# A nanobody against Apibacter DNA topoisomerase IV

The target is DNA topoisomerase IV from Apibacter, possibly a single domain: MNKTIFFLFFICSCILHAQNKNLTCLDFTKGEFKSINDDNATLSSIIIRNGQKQLEITNQEYTYKKIHWLNDCDYSLFFSKKDSKKDPFKKYINHNGGIIVKMVKIENDVLYYKTSYFDGKKEVTSSGRLIKISNNSSFN

The starting nanobody, numbered sequentially like the target: EVKLVESGGGLVQPGGSLRLSCAASGSTRPILLMGWYRQTPGKQRDLVADITSRGTTDYGDSVKGRFTISRDNTKNTVYLQMNSLKPEDTAVYYCYGYLSAGKQYWGQGTQVTVSS

Predicted starting complex, target first:
């Protein structure tokens, strides 16, 4: 039996397995992403993250949020002072821990998440996904 | 400057098919995200489908299983195969492109009309 051929088959198997890697939570802390909300799948946003802030672009409207990391995968989003200063609801959300985002799973380049926030009466939840577009984390 | 040019719209009977194309010019790199939105009068644009330069696709719920998005990165061109068309699919279809760093572009729109 040719051991060189056997070794090449083994290497090919390992390469195919390695090529089918999922991204990790670290891959979603910076870069450009498409975000889709499961409750309203017609809504989508471009998200640009630099690790500490994110820019959200929805229907040509630009929104900045601060990111507070709770662990490697989970975080809170806070509305900017500009967006919240005349919006009592956004102020309330910010004061009550922001919007909590928890990772559910990652499949290839897609991160599935759940969100929650307290609206004053109950915890409001939603779910969605982030599709990684690029590693570019610059926004101005 | 990136420019997006749509083609392939028109009038078709229910159950019919159309293929939309959108070519991007003015970029030497693949457009990071390309896709299609549609709009009826008085409503916001709804996502129909989009596709990343790596080939990851996403579809609006109402078109899953009937529409297929694909792209040719060497031509910076995105395609939408629309099968089993319904009157509810009648809309102006806009090509969308996301280049990077907040730069996004829209085509002029092409009318799709599904009617007996």
């Amino acid at each position: 039996m040719n051991k060189t051929i056997f070794f090449l088959f083994f290497i090919c198997s390992c390469i195919l397995h390695a090529q089918n890697k999922n991204l990790t939570c670290l891959d979603f802390t910076k870069g450009e992403f498409k975000s889709i909300n499961d409750d309203n799948a017609t809504l989508s946003s471009i998200i640009i993250r630099n690790g500490q802030k994110q820019l959200e672009i929805t229907n040509q409207e630009y929104t900045y949020k601060k990111i507070h990391w709770l662990n490697d995968c989970d975080y809170s989003l806070f509305f900017s002072k500009k967006d919240s200063k005349k919006d009592p609801f956004k102020k309330y959300i910010n004061h009550n821990g922001g919007i909590i985002v928890k990772m559910v799973k990652i499949e290839n380049d897609v991160l599935y998440y759940k969100t929650s926030y307290f609206d004053g009466k109950k915890e409001v939840t939603s779910s969605g996904r982030l599709i990684k577009i690029s590693n570019n984390s610059s926004f101005n | 400057e990136v420019k997006l040019v749509e083609s392939g719209g028109g009038l078709v009977q229910p159950g019919g098919s159309l293929r939309l194309s959108c070519a991007a010019s003015g970029s030497t790199r693949p457009i990071l995200l390309m896709g299609w939105y549609r709009q009826t009068p008085g409503k916001q644009r709804d996502l129909v489908a989009d596709i990343t330069s790596r080939g990851t696709t996403d579809y609006g719920d109402s078109v899953k299983g009937r529409f297929t998005i694909s792209r040719d990165n060497t031509k910076n061109t995105v395609y939408l195969q629309m099968n089993s068309l319904k009157p509810e699919d009648t809309a102006v279809y806009y090509c969308y492109g996301y280049l990077s760093a907040g730069k996004q572009y829209w085509g002029q729109g092409t009318q799709v009309t599904v009617s007996s």

Every structure and binding outcome here is a computed prediction, and none is a measurement.

## The loops facing target E32, K34 and I133

Following T56K+D58N+Y98V, predicted binding is reduced. Binder K56 turns a hydrogen bond with target D109 into a salt bridge, but N58 gives up salt bridges to target K34 and R129, and V98 no longer reaches target E32. The pose shifts, and the losses presumably outweigh the gain.

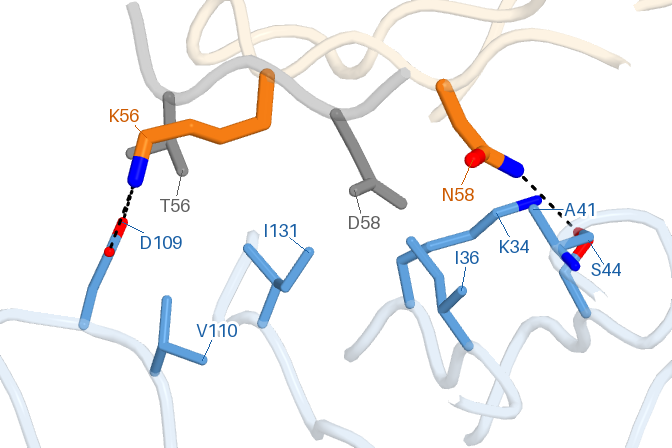
D58N and T56K near target K34, I36 and D109, with old side chains gray, new ones orange and target residues blue. In every panel, a dashed line is a polar contact in that particular model; the text counts only contacts that most of the models share.

Consider L32F+S100D+G102L, which worsens modelled binding. Binder F32 adds target S134 to its contact with I133, L102 meets target N140, and D100 stays peripheral. But the nanobody moves, and its A101 backbone lets go of target E32.

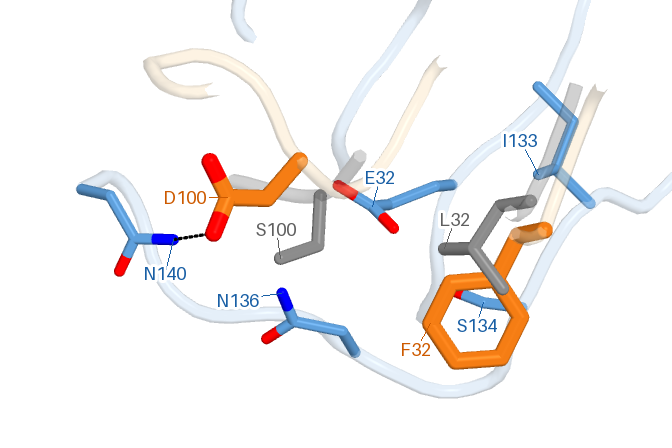
L32F and S100D with target E32, I133 and S134.

T56Y+A101I renders the binder about equally potent in the prediction. Binder Y56 trades the hydrogen bond to target D109 for broader packing that includes V110. Binder I101 trades its backbone bond to target E32 for hydrophobic contact with L55, Y62 and F139. The exchanges may cancel, and we keep the starting design.

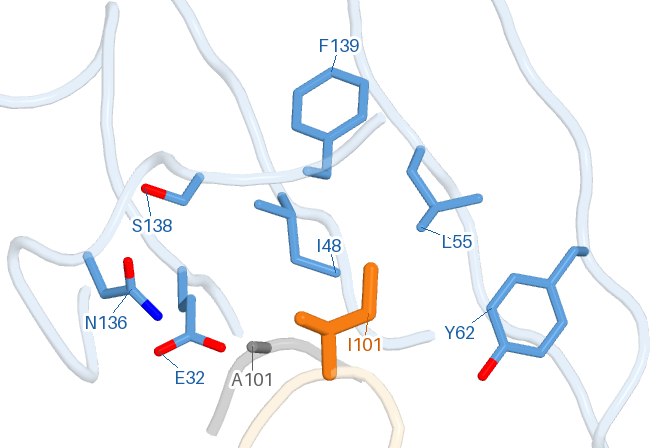
A101I with target E32, L55, Y62 and F139.

With L33P+Y96D+Y98V, computed binding deteriorates sharply against the current lead. Binder P33 touches more of the target, and D96 forms a salt bridge with target K34. Yet V98 again loses target E32, and the pose shifts, so these contacts belong to a rearranged interface.

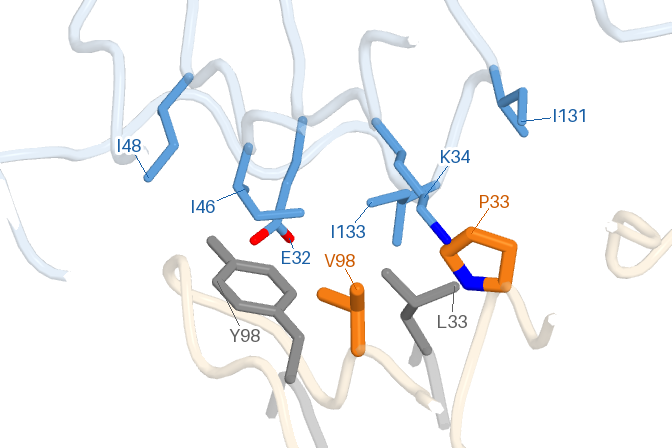
Y98V and L33P with target E32, K34, I46 and I133.

S53D+Q104E probably leaves the nanobody binding less tightly, according to the model. Binder position 53 has no stable contact before or after, and 104 only grazes the target. Both add negative charge, but the contacts don't explain the decline.

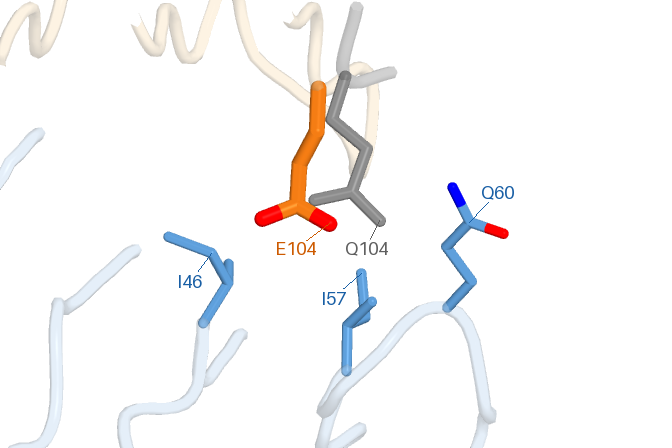
Q104E with target I46, I57 and Q60.

## The edges of CDR2 and the tip of CDR3

Following R54K+G102Y, predicted binding falls. Binder position 54 loses its faint contact with target D109, while Y102 settles against target I48, L55, I57, Y62 and F139. That packing looks attractive and doesn't explain the result. Perhaps the loop needs glycine's backbone freedom.

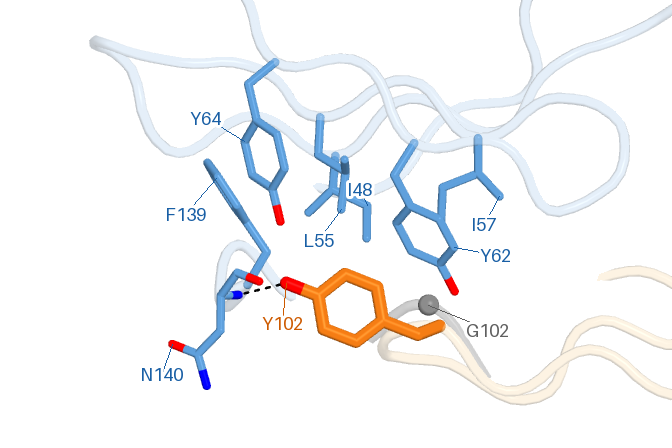
G102Y with target I48, L55, I57, Y62 and F139.

Now consider L32M+L33Y+D50Q, which greatly worsens modelled binding. Binder M32 and Y33 both keep contact with target I133. Neutral Q50, however, cannot form a salt bridge with target K34, and binder D58 loses its bridge to that lysine too. Leaving its charge unpaired is a plausible cost.

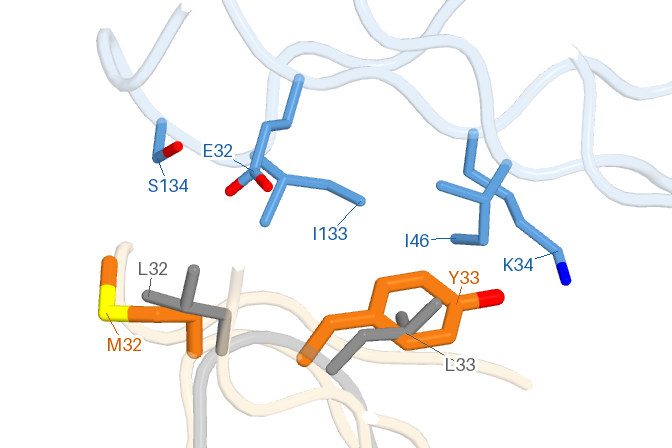
L33Y and L32M with target K34 and I133.

A101P+Q104E renders the binder far less potent in the prediction. Binder P101 rests on target I48 and I57, but the backbone bond to target E32 disappears, and E104 remains marginal. Isoleucine lost that bond without an overall penalty, so proline's rigidity or the accompanying glutamate may matter more.

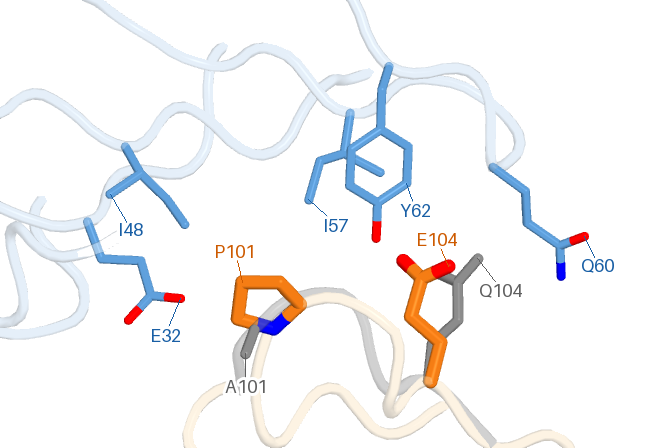
A101P and Q104E with target E32, I48, I57 and Q60, the old binder laid onto the new pose.

With S100G+A101R, computed binding improves. Binder R101 retains the backbone bond to target E32, and its long side chain adds hydrogen bonds to target S138 and the N140 backbone. G100 hardly meets the target, though it might help the loop turn. We carry both forward as the current lead.

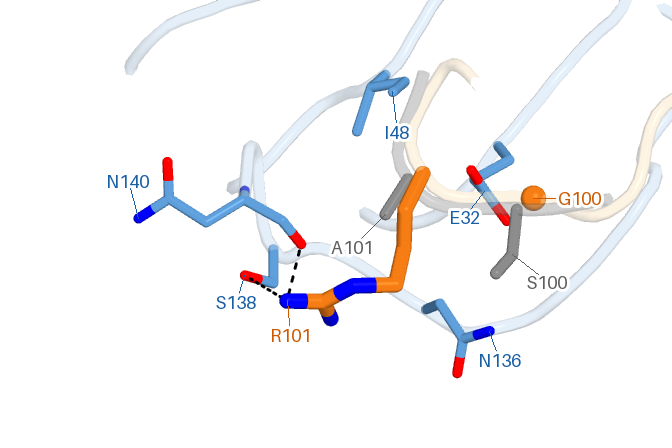
A101R and S100G with target E32, S138 and N140.

T56P+G100L+G102Y is expected to leave the nanobody binding far less tightly. Proline removes the binder hydroxyl that bonded to target D109, and CDR3 loses two flexible glycines. No reliable pose emerges, so we cannot trace the new contacts.

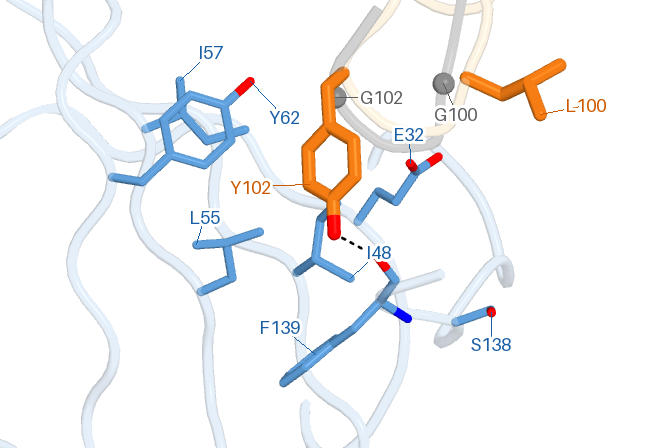
G102Y and G100L with target E32, I48, I57 and Y62.

Following T52R+Y96I, predicted binding is greatly reduced. Binder R52 reaches target I131 and forms a salt bridge with D109, while I96 makes no lasting contact. But binder R54, which pairs with D109 in the current lead, loses that partner. The new bridge seems merely to replace the old.

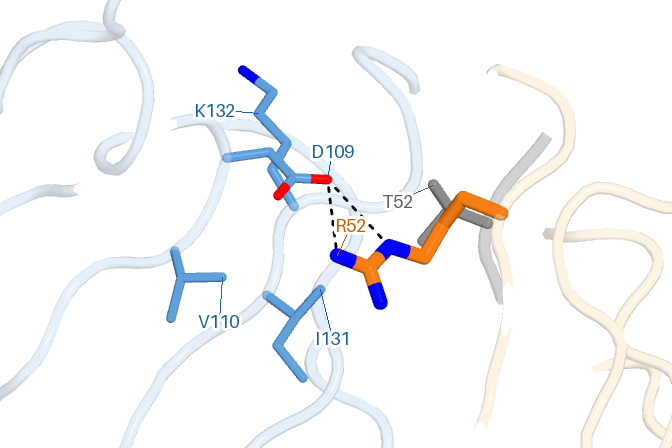
T52R with target D109 and I131.

## The surface around target I36 and S44

Consider T56Y+D58Q+Q104Y, which improves modelled binding. Binder Y56 leaves target D109 to lie against I36, V110 and I131 and hydrogen-bond to R129. Binder Q58 exchanges aspartate's salt bridges for hydrogen bonds to target K34 and the L43 backbone, and also packs against I36. Binder Y104 meets target I57, and framework L47 gains a backbone bond with target T42.

T56Y made little difference alongside A101I, so its partners may matter here. All three substitutions enter the current lead.

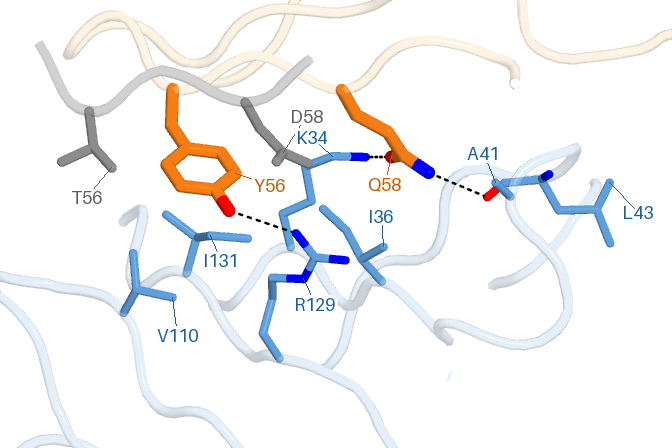
D58Q and T56Y with target K34, I36, L43, V110, R129 and I131.

I31L+Y96A renders the binder more potent in the prediction. Binder position 31 stays clear of the target, and A96 gives up the tyrosine's hydrogen bond to target S44. Framework D46 regains target T42, but other contacts vanish, so the gain has no clear explanation. We keep both substitutions.

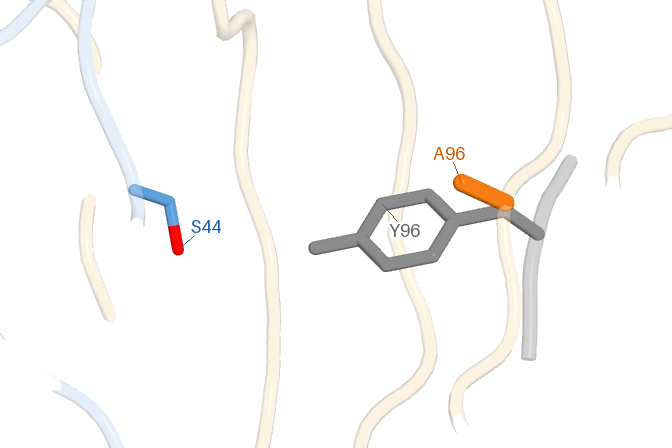
Y96A with target S44.

With D50E+R101Q, computed binding deteriorates sharply. Binder E50 keeps the salt bridge to target K34 but loses the hydrogen bond to S44, and framework L47 detaches from target T42 and S44. Binder Q101 leaves target N136 while adding bonds to E32 and the S138 backbone. Glutamate's extra length may disturb a close fit, though this pair cannot establish that.

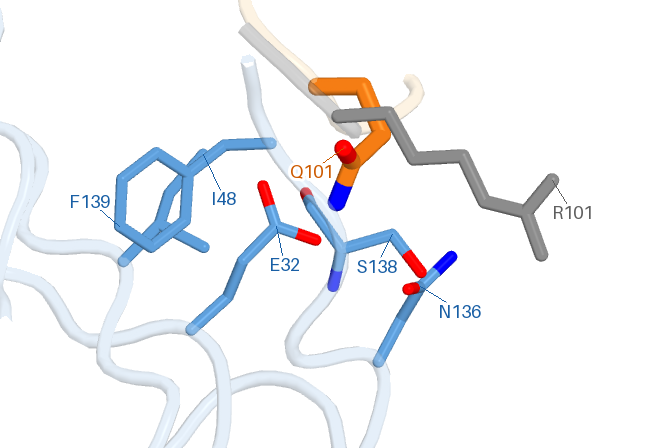
R101Q with target E32, N136 and S138.

## The strands and loops beneath CDR2 and CDR3

G100R+G102L probably leaves the nanobody binding less tightly in the model. Binder R100 only skims target E32 and N136. L102 packs against target I48, L55, I57 and Y62, but loses the backbone bond that glycine makes to Y62 in the current lead. Again, filling this hydrophobic patch comes with no net benefit.

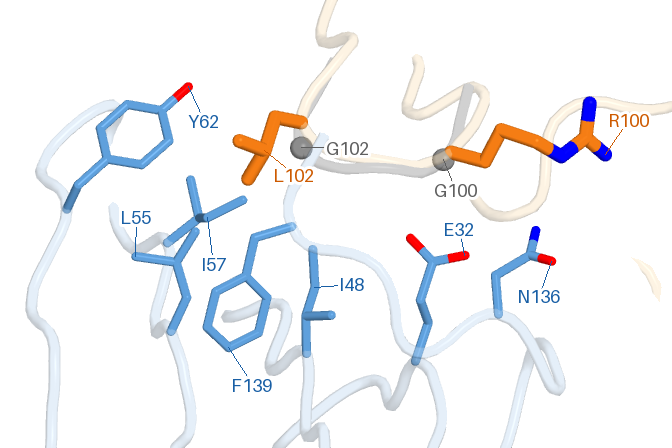
G102L and G100R with target I48, L55, I57 and Y62.

Following Y98R+Y104V, predicted binding drops steeply, and the complex has no dependable pose. Binder Y98 had hydrogen-bonded to target E32 and packed against I46 and I133, while Y104 also covered I46. Arginine could in principle pair with E32, but it is probably a poor replacement for a ring over isoleucines.

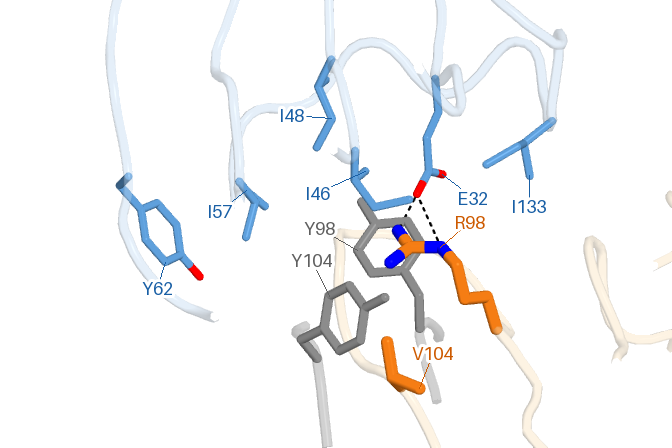
Y98R and Y104V with target E32, I46 and I133.

Consider Q58R+Y59S+G102D, which greatly worsens modelled binding, again without a trustworthy pose. Binder Y59 had only brushed target A41. Arginine at binder 58 would put positive charge beside target K34, and aspartate at 102 would face a largely hydrophobic patch. Either could be costly.

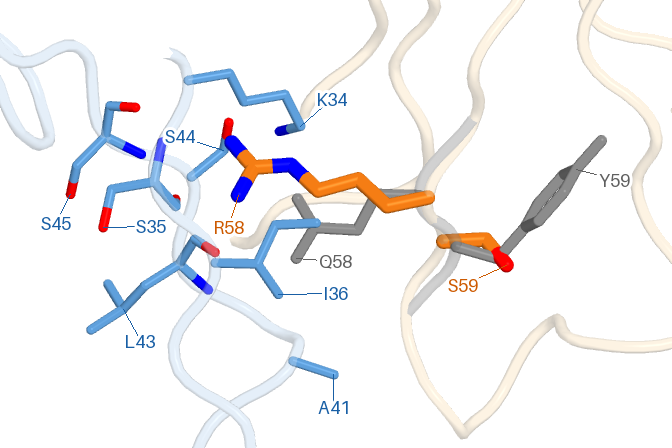
Q58R and Y59S with target K34, I36, A41 and L43, the variant laid onto the earlier design's pose.

Y56T+Q58D renders the binder far less potent in the prediction. Restoring these starting residues brings back the hydrogen bond to target D109 and the salt bridges to K34 and R129. It sacrifices contact with target V110, I36 and the L43 backbone, and framework L47 loses packing on target T42 and S44. This supports tyrosine and glutamine as a pair, without separating their contributions.

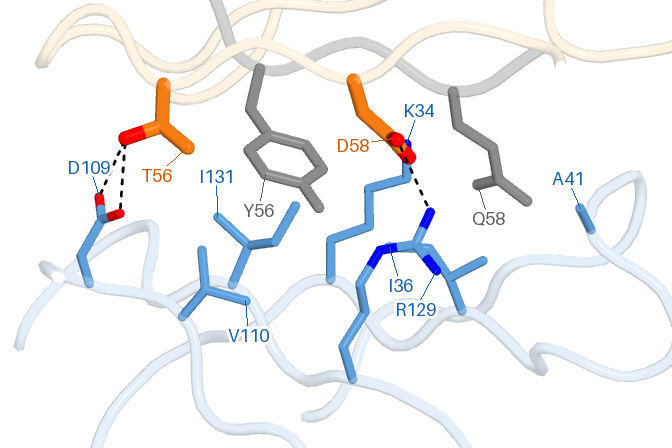
Q58D and Y56T with target K34, I36, D109, V110 and R129.

## What this target wants

The best design carries I31L+T56Y+D58Q+Y96A+S100G+A101R+Q104Y. It has a confidently modelled interface and is predicted to bind far better than the start.

Its sequence is: EVKLVESGGGLVQPGGSLRLSCAASGSTRPLLLMGWYRQTPGKQRDLVADITSRGYTQYGDSVKGRFTISRDNTKNTVYLQMNSLKPEDTAVYYCAGYLGRGKYYWGQGTQVTVSS

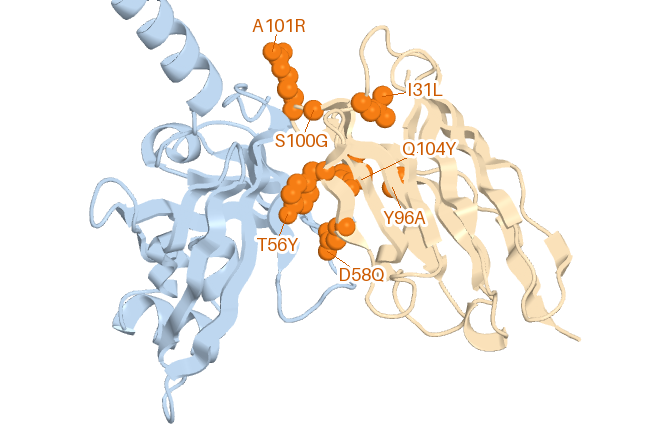
The whole final complex, target pale blue and binder pale orange, with side chains that differ from the start as orange spheres.

Because the substitutions came in groups, preferences at single positions remain inferences.

In CDR2, the predictions favor a short acid at binder position 50, pairing with target K34 and hydrogen-bonding to S44, and arginine at 54 for target D109. Most directly, they favor tyrosine at 56 together with glutamine at 58. These combine packing on target I36, V110 and I131 with hydrogen bonds to its K34, R129 and L43 backbone. Alongside them, framework L47 holds target T42, and binder L32 and L33 rest on target I133 and K34.

In CDR3, they favor tyrosine at binder 98, whose ring covers target I46 and I133 while its hydroxyl can reach E32. They also favor arginine at 101, reaching toward target N136, and tyrosine at 104 over target I46. Glycines at 100 and 102 and alanine at 96 complete the loop.

The predictions argue against replacing binder Y98 or G102, placing glutamate at 104, or introducing proline at 33, 56 or 101. Extra salt bridges or hydrophobic contacts offer little when they displace existing interactions or move the nanobody from its pose.